# Shaping a nanobody against a Mycoplasma lipoprotein

Our starting design is a 126-residue nanobody that rests two of its loops, CDR2 and CDR3, on a largely helical patch of a Mycoplasma lipoprotein. Every structure and outcome we discuss is a computed prediction, with no assay behind it.

The target sequence, possibly one domain of the protein: MEFLRYGLVLASCAVGGGGGLYYSSRPTTMRTYMINNGKTPLRSGDPSWRYSSVIKNNKDKMTESGMAGILGGNSFDSPTDSQIENLRNYCTKYLRKHPRHVGAPVRSNLETFCTY

The starting nanobody: EVQLVESGGGLVQPGGSLRLSCAASGRTSDLKAMAWFRQAPGQEREFVAGIYLSSGSILYADSVRGRFTNSRDNSKNTLYLQMNSLRAEDTAVYYCAASDDPYYDFNDDDYDDLYWGQGTLVTVSS

This is the structural model for those sequences.
């Protein structure tokens, strides 16, 4: 699959590793895939305030997404150091995965909780 | 080195109730999450309900929300699934799963990092 990225004009988009003409520049990680689709993924070295901002902005989505269980705690209005570290580790884990190993529900979580 | 043993499956009429148990043994102190999955004949295994052991947070698949209750005992070594208002579509082999990764997303369909039980059959039939 990596060999096909070089010949295509179209960027890798929302259809990721399964898409039609997105071969030669196809991302090998969810990070690169999301960048190619216009997202700004969090970096493992990003400052705590950036992670805190993502948590606060998406507090209403925490239960349905399952992220509340991963982050811990009862409130996301003032994210704790533990919640920030848990999100940093989650994003680092899943942004490194190959797009073909990440289904739509996890992609949705990455777009919601691992971008700014 | 973690062993999961499910029990409590059986035949039940539509609208009935059943309680599944999953006993964990071995290096259970390393476990961070536990869950129930199910697999109907000819279908892929699907998530049913999960619990993050440190926070106590519980997650349900939409198809079972409001009918199934996931819980554990005080020892944290036994996971329960109380299944109420059972439907024919709930017929499946139910599997207990566990993870030593506190960041495992139960929406993840890559099951390589999970410990698995052997399953218990639930049949909902009139």
């Amino acid at each position: 699959m990596e060999f096909l990225r070089y010949g295509l004009v179209l960027a890798s988009c929302a259809v990721g590793g399964g898409g039609g003409l997105y071969y030669s520049s196809r991302p090998t990680t969810m990070r690169t895939y999301m960048i190619n689709n216009g997202k700004t993924p969090l970096r493992s070295g990003d400052p705590s305030w950036r992670y805190s901002s993502v948590i606060k902005n998406n507090k209403d989505k925490m239960t349905e997404s399952g992220m509340a269980g991963i982050l811990g705690g009862n409130s996301f209005d003032s994210p704790t150091d533990s919640q920030i570290e848990n999100l940093r580790n989650y994003c680092t884990k899943y942004l490194r995965k190959h797009p073909r190993h990440v289904g739509a529900p996890v992609r949705s979580n990455l777009e919601t909780f691992c971008t700014y | 080195e973690v062993q999961l043993v499910e029990s409590g499956g059986g035949l039940v009429q539509p609208g009935g109730s059943l309680r599944l148990s999953c006993a964990a043994s071995g290096r259970t102190s390393d476990l961070k999450a536990m869950a129930w999955f199910r697999q109907a004949p000819g279908q892929e295994r699907e998530f049913v309900a999960g619990i993050y052991l440190s926070s106590g947070s519980i997650l349900y698949a939409d198809s079972v929300r409001g009918r199934f209750t996931n819980s554990r005992d005080n020892s944290k070594n036994t996971l329960y699934l109380q299944m109420n208002s059972l439907r024919a579509e709930d017929t499946a082999v139910y599997y207990c799963a566990a993870s030593d990764d506190p960041y495992y997303d139960f929406n993840d369909d890559d099951y390589d990092d999970l410990y698995w039980g052997q399953g218990t059959l639930v049949t909902v039939s009139s």

We number sequentially along each chain, without an antibody numbering scheme. From CDR2, the nanobody's Y52, S55 and L59 meet the target around G66, G69 and I70. From CDR3, Y103, D105 and N107 make hydrogen bonds, while D101, D108 and D110 form salt bridges with the target's K93 and K97. Each trial modifies the current lead and is compared with it.

## Trial 1: D110→E

We begin in CDR3 with D110→E, and the result is a large predicted loss. The aspartate pairs with the target's K97, whereas the glutamate variant cannot be placed reliably. The charge is unchanged, so the extra length is the likely problem.

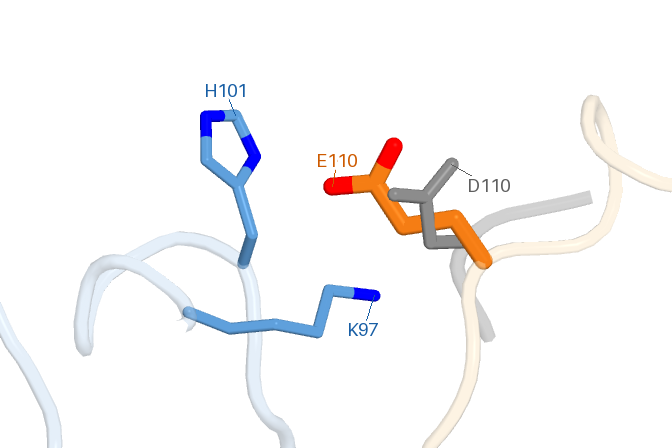
D110→E overlaid on the earlier pose near K97 and H101, with the old side chain gray, the new one orange and target residues blue. Each close-up shows one of several predicted models, with close polar atoms joined by dashes; the text counts only contacts that most of the models share.

## Trial 2: Y52→N

Over in CDR2, Y52→N ranks far worse. The tyrosine lies against the target's G69 and I70, and with asparagine no dependable pose emerges. Glycine leaves a helix surface exposed, which a broad ring probably covers better than a small amide can.

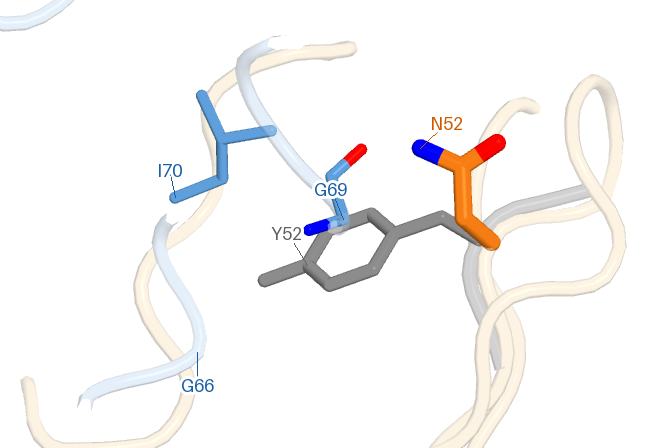
Y52→N overlaid on the earlier pose, beside target G66, G69 and I70.

## Trial 3: S57→A

With S57→A, also in CDR2, the ranking is essentially unchanged. Serine only grazes the target's A68 and G69, and alanine grazes G69, so the hydroxyl seems to contribute little. We keep the starting design.

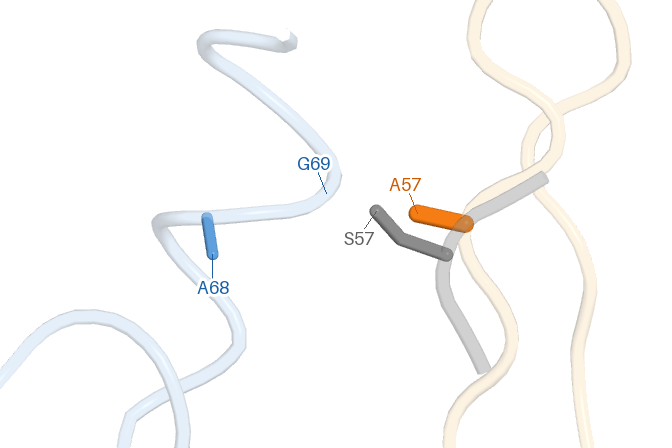
S57→A beside target A68 and G69.

## Trial 4: N107→L

Back in CDR3, N107→L is strongly disfavored by the calculation. Asparagine hydrogen-bonds to the backbone of the target's S65 and leans on P105. The leucine variant has no trustworthy pose, perhaps because its bulkier, nonpolar side chain fits poorly here.

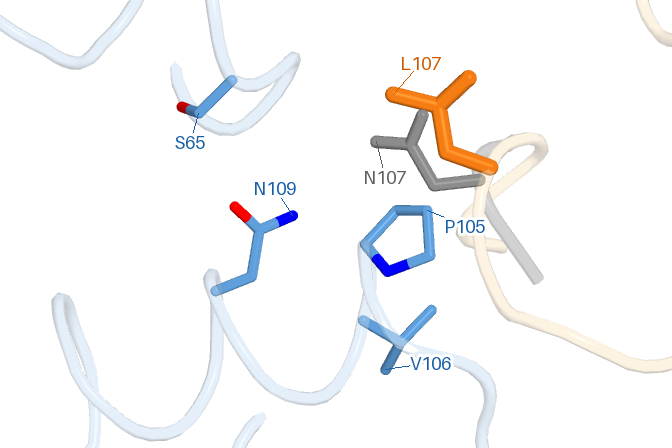
N107→L overlaid on the earlier pose, near target S65 and P105.

## Trial 5: N107→D

N107→D is predicted to diminish binding sharply. Again the pose is uncertain. Aspartate has nearly the shape of asparagine, but cannot donate a hydrogen bond to the backbone of the target's S65, and it adds charge to an already acidic loop. Either could matter.

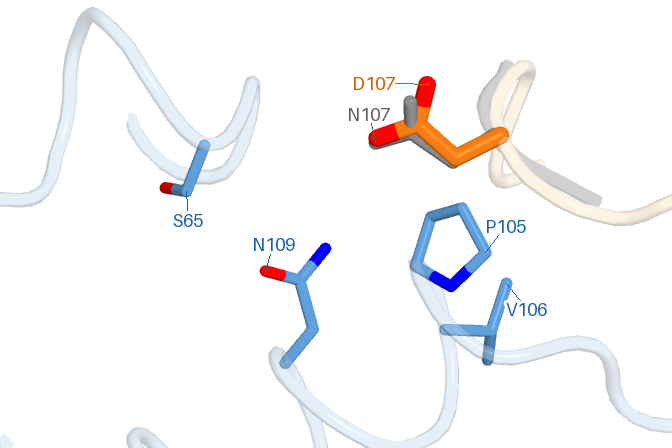
N107→D overlaid on the earlier pose, near target S65 and P105.

## Trial 6: P102→F

Elsewhere in CDR3, P102→F ranks much worse. Proline merely brushes the target's I70, yet the phenylalanine variant finds no convincing placement. That faint contact does not explain the loss; proline may hold the loop's shape, or the ring may lack room.

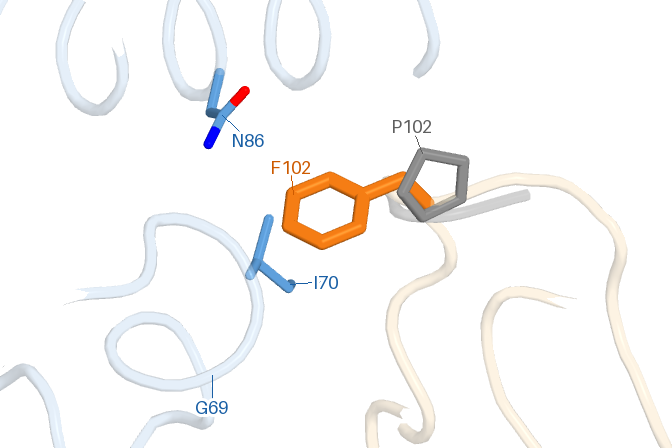
P102→F near target G69, I70 and N86.

## Trial 7: N107→G

Next comes N107→G, which brings a predicted gain. Glycine gives up the hydrogen bond to the target's S65 and only skims P105 and V106, so the contacts offer no explanation. Its small size or backbone freedom may let CDR3 settle more comfortably. This becomes the current lead.

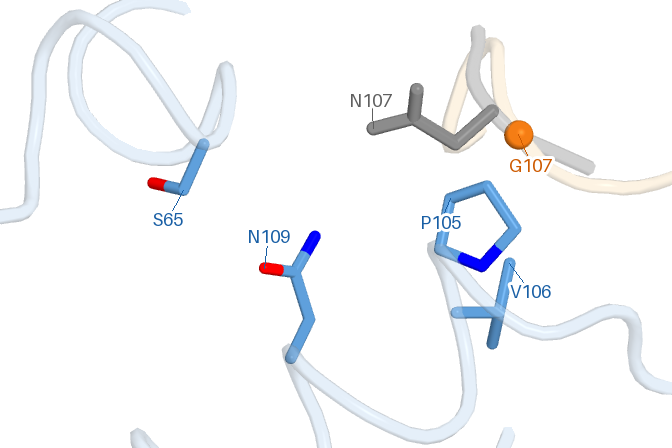
N107→G near target S65, P105 and V106.

## Trial 8: Y103→N

Y103→N, in CDR3, is predicted to destabilize the complex substantially. Tyrosine rests against the target's N86, N89 and Y90 and hydrogen-bonds to N89. Asparagine still touches N89 and Y90 and bonds to the N86 backbone instead, while the nanobody's D105 reaches target I70. These contacts apparently cannot make up for the ring's broad surface.

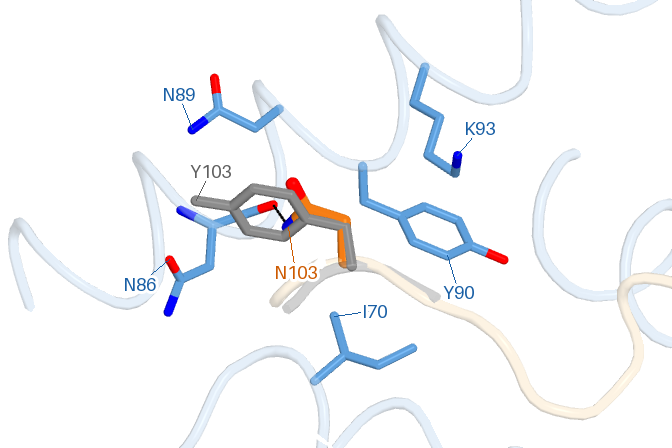
Y103→N among target N86, N89 and Y90.

## Trial 9: D109→K

Now we reverse a charge in CDR3 with D109→K, and the design ranks better. Aspartate hardly meets the target's H101–G103 loop. Lysine lies along H101 and V102 and makes a backbone-to-backbone hydrogen bond with H101.

Other nanobody residues adjust. G107 bonds to the backbone of target G103, D108 gains a salt bridge with K93, and Y52 reaches G66, although S55 loses its bond to G69 and D101 its packing against K93. Lysine forms no salt bridge with the target, so it may help by seating the loop more closely. We carry it forward.

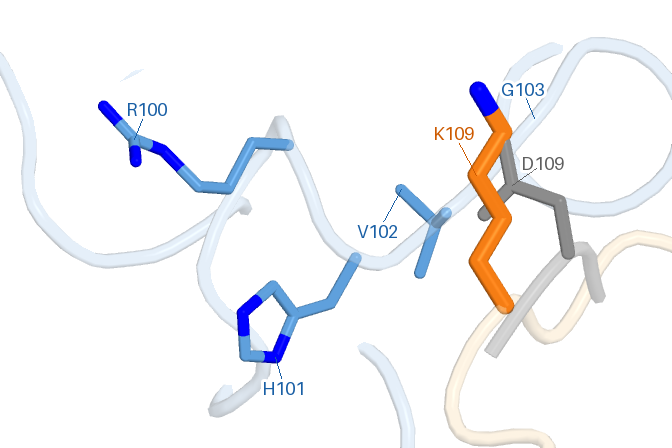
D109→K beside target H101, V102 and G103.

## Trial 10: Y52→L

In CDR2, Y52→L produces a large predicted loss. Tyrosine now spans the target's G66, G69 and I70, while leucine leaves the pose unresolved. Since both asparagine and leucine fall short, this spot seems to need the ring's size and flatness, beyond simple hydrophobicity.

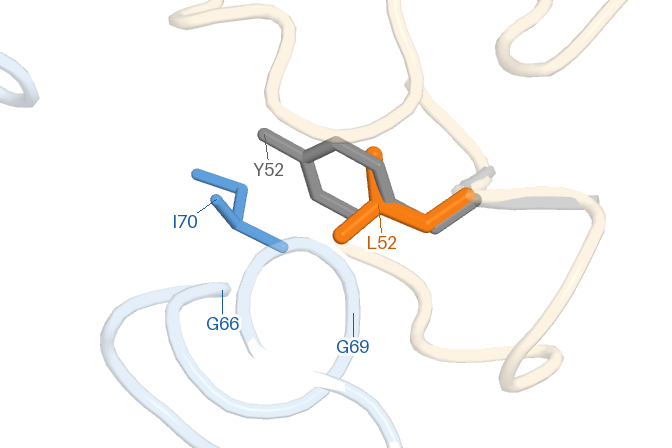
Y52→L overlaid on the earlier pose, beside target G66, G69 and I70.

## Trial 11: G107→D and D110→E

Together, the CDR3 replacements G107→D and D110→E are heavily disfavored by the calculation. In the current lead, G107 bonds to the target's G103, and D110 engages K97 and H101. The variant has no reliable pose. We cannot divide the blame, though each new residue has ranked far worse alone in an earlier design.

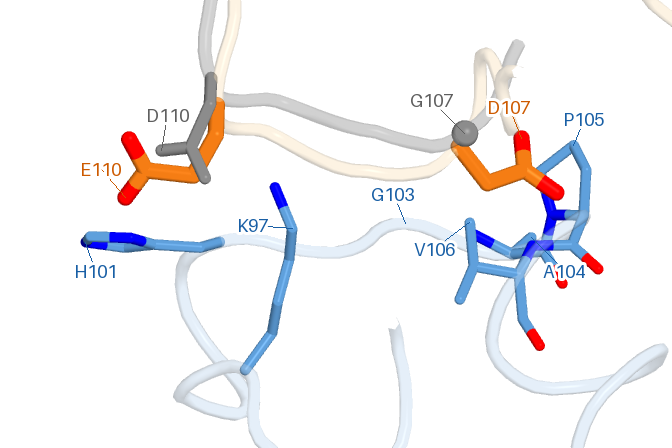
G107→D and D110→E overlaid on the earlier pose, near target K97, H101, G103 and P105.

## Trial 12: S55→N and S57→L

In CDR2, the pair S55→N and S57→L is predicted to boost binding. Both serines sit at the fringe of the interface. N55 now hydrogen-bonds to the backbone of the target's A68, and L57 covers G66, A68 and G69. The nanobody's S54 also bonds to the G69 backbone, and its K109 settles against G103.

Longer side chains plausibly reach a helix surface that the serines leave open, but we cannot credit either replacement alone. Both enter the current lead.

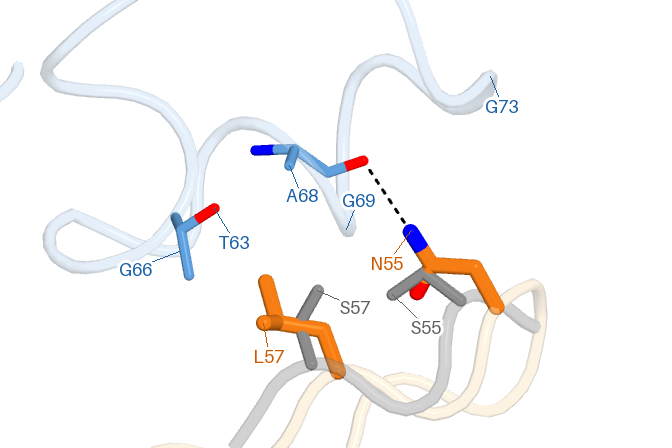
S55→N and S57→L beside target G66, A68 and G69.

## Trial 13: G107→N

Restoring the original residue with G107→N ranks far worse. Asparagine touches the target's P105, but the backbone bond to G103 disappears. The nanobody's D108 loses its bridge to K93, and K109 loses its packing against V102 and G103; a new bond from N55 to the target's G73 backbone does not compensate. Glycine appears to let this whole stretch of CDR3 fit.

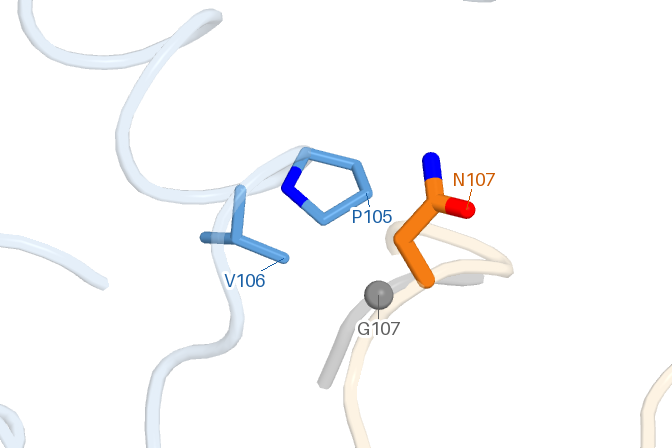
G107→N beside target P105 and V106.

## Trial 14: D105→F

D105→F, in the middle of CDR3, is predicted to weaken binding greatly. Aspartate sits among the target's Y90, Y94 and V106, hydrogen-bonding to Y90 and N109. Phenylalanine keeps the backbone's bond to Y94 and spreads as far as G66, I70 and P105, but forfeits the side-chain bonds.

Although the nanobody's Y103 gains a bond to N86, its Y52, S54 and L57 lose contacts with G66 or G69. The ring probably leaves polar partners unsatisfied and nudges CDR2 away, so touching more of the target need not help.

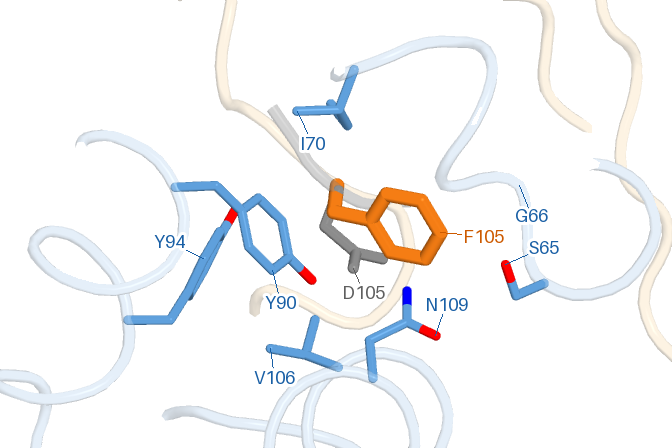
D105→F among target I70, Y90, Y94, V106 and N109.

## Trial 15: D110→S

The calculation is about neutral on D110→S in CDR3. Serine trades the salt bridge with the target's K97 for a hydrogen bond and gives up the contacts with H101. Recalling glutamate, we can infer that a short polar side chain matters more here than charge. The current lead keeps D110.

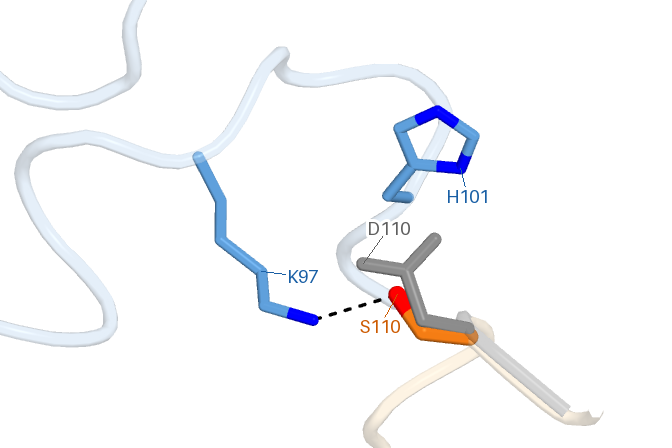
D110→S beside target K97 and H101.

## Trial 16: L57→I

L57→I, in CDR2, leaves the ranking about where it is. Isoleucine still covers the target's A68 and G69 but misses G66, and the nanobody's S54 loses its bond to G69. This edge seems tolerant of either shape, and we keep leucine.

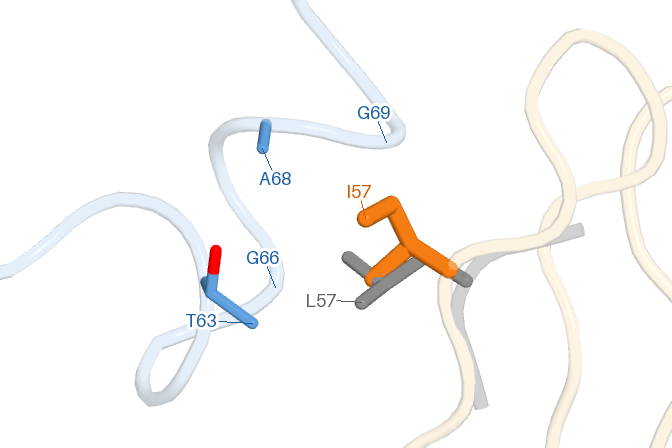
L57→I beside target G66, A68 and G69.

## What this target wants

The best design comes from trial 12 and carries S55→N, S57→L, N107→G and D109→K. It ranks far better than the start, and its interface is predicted with confidence.

Its sequence: EVQLVESGGGLVQPGGSLRLSCAASGRTSDLKAMAWFRQAPGQEREFVAGIYLSNGLILYADSVRGRFTNSRDNSKNTLYLQMNSLRAEDTAVYYCAASDDPYYDFGDKDYDDLYWGQGTLVTVSS

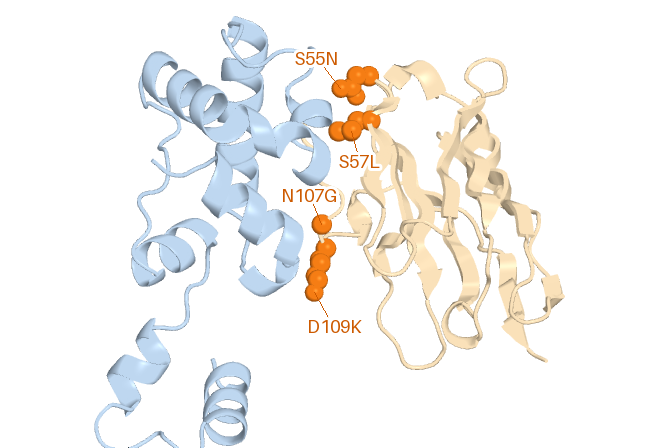
The final complex, with the target pale blue, the nanobody pale orange and side chains that differ from the start as orange spheres.

The predictions favor tyrosine at nanobody positions 52 and 103, one over the target's G66, G69 and I70, the other against N86, N89 and Y90. Between these patches they favor D105, hydrogen-bonded to the target's Y90 and N109. Glycine at 107 and lysine at 109 suit close backbone pairing with the target's H101–G103 loop.

The nanobody's D101 and D108 complement the target's K93 and K97 in the model, though neither is varied here. Position 110 prefers a short polar residue, aspartate or serine. In CDR2, N55 and L57 are favored as a pair, with isoleucine about as good at 57.

The predictions argue against swapping either tyrosine for a smaller residue, putting phenylalanine at 102 or 105, lengthening D110 to glutamate, or placing asparagine, aspartate or leucine at 107.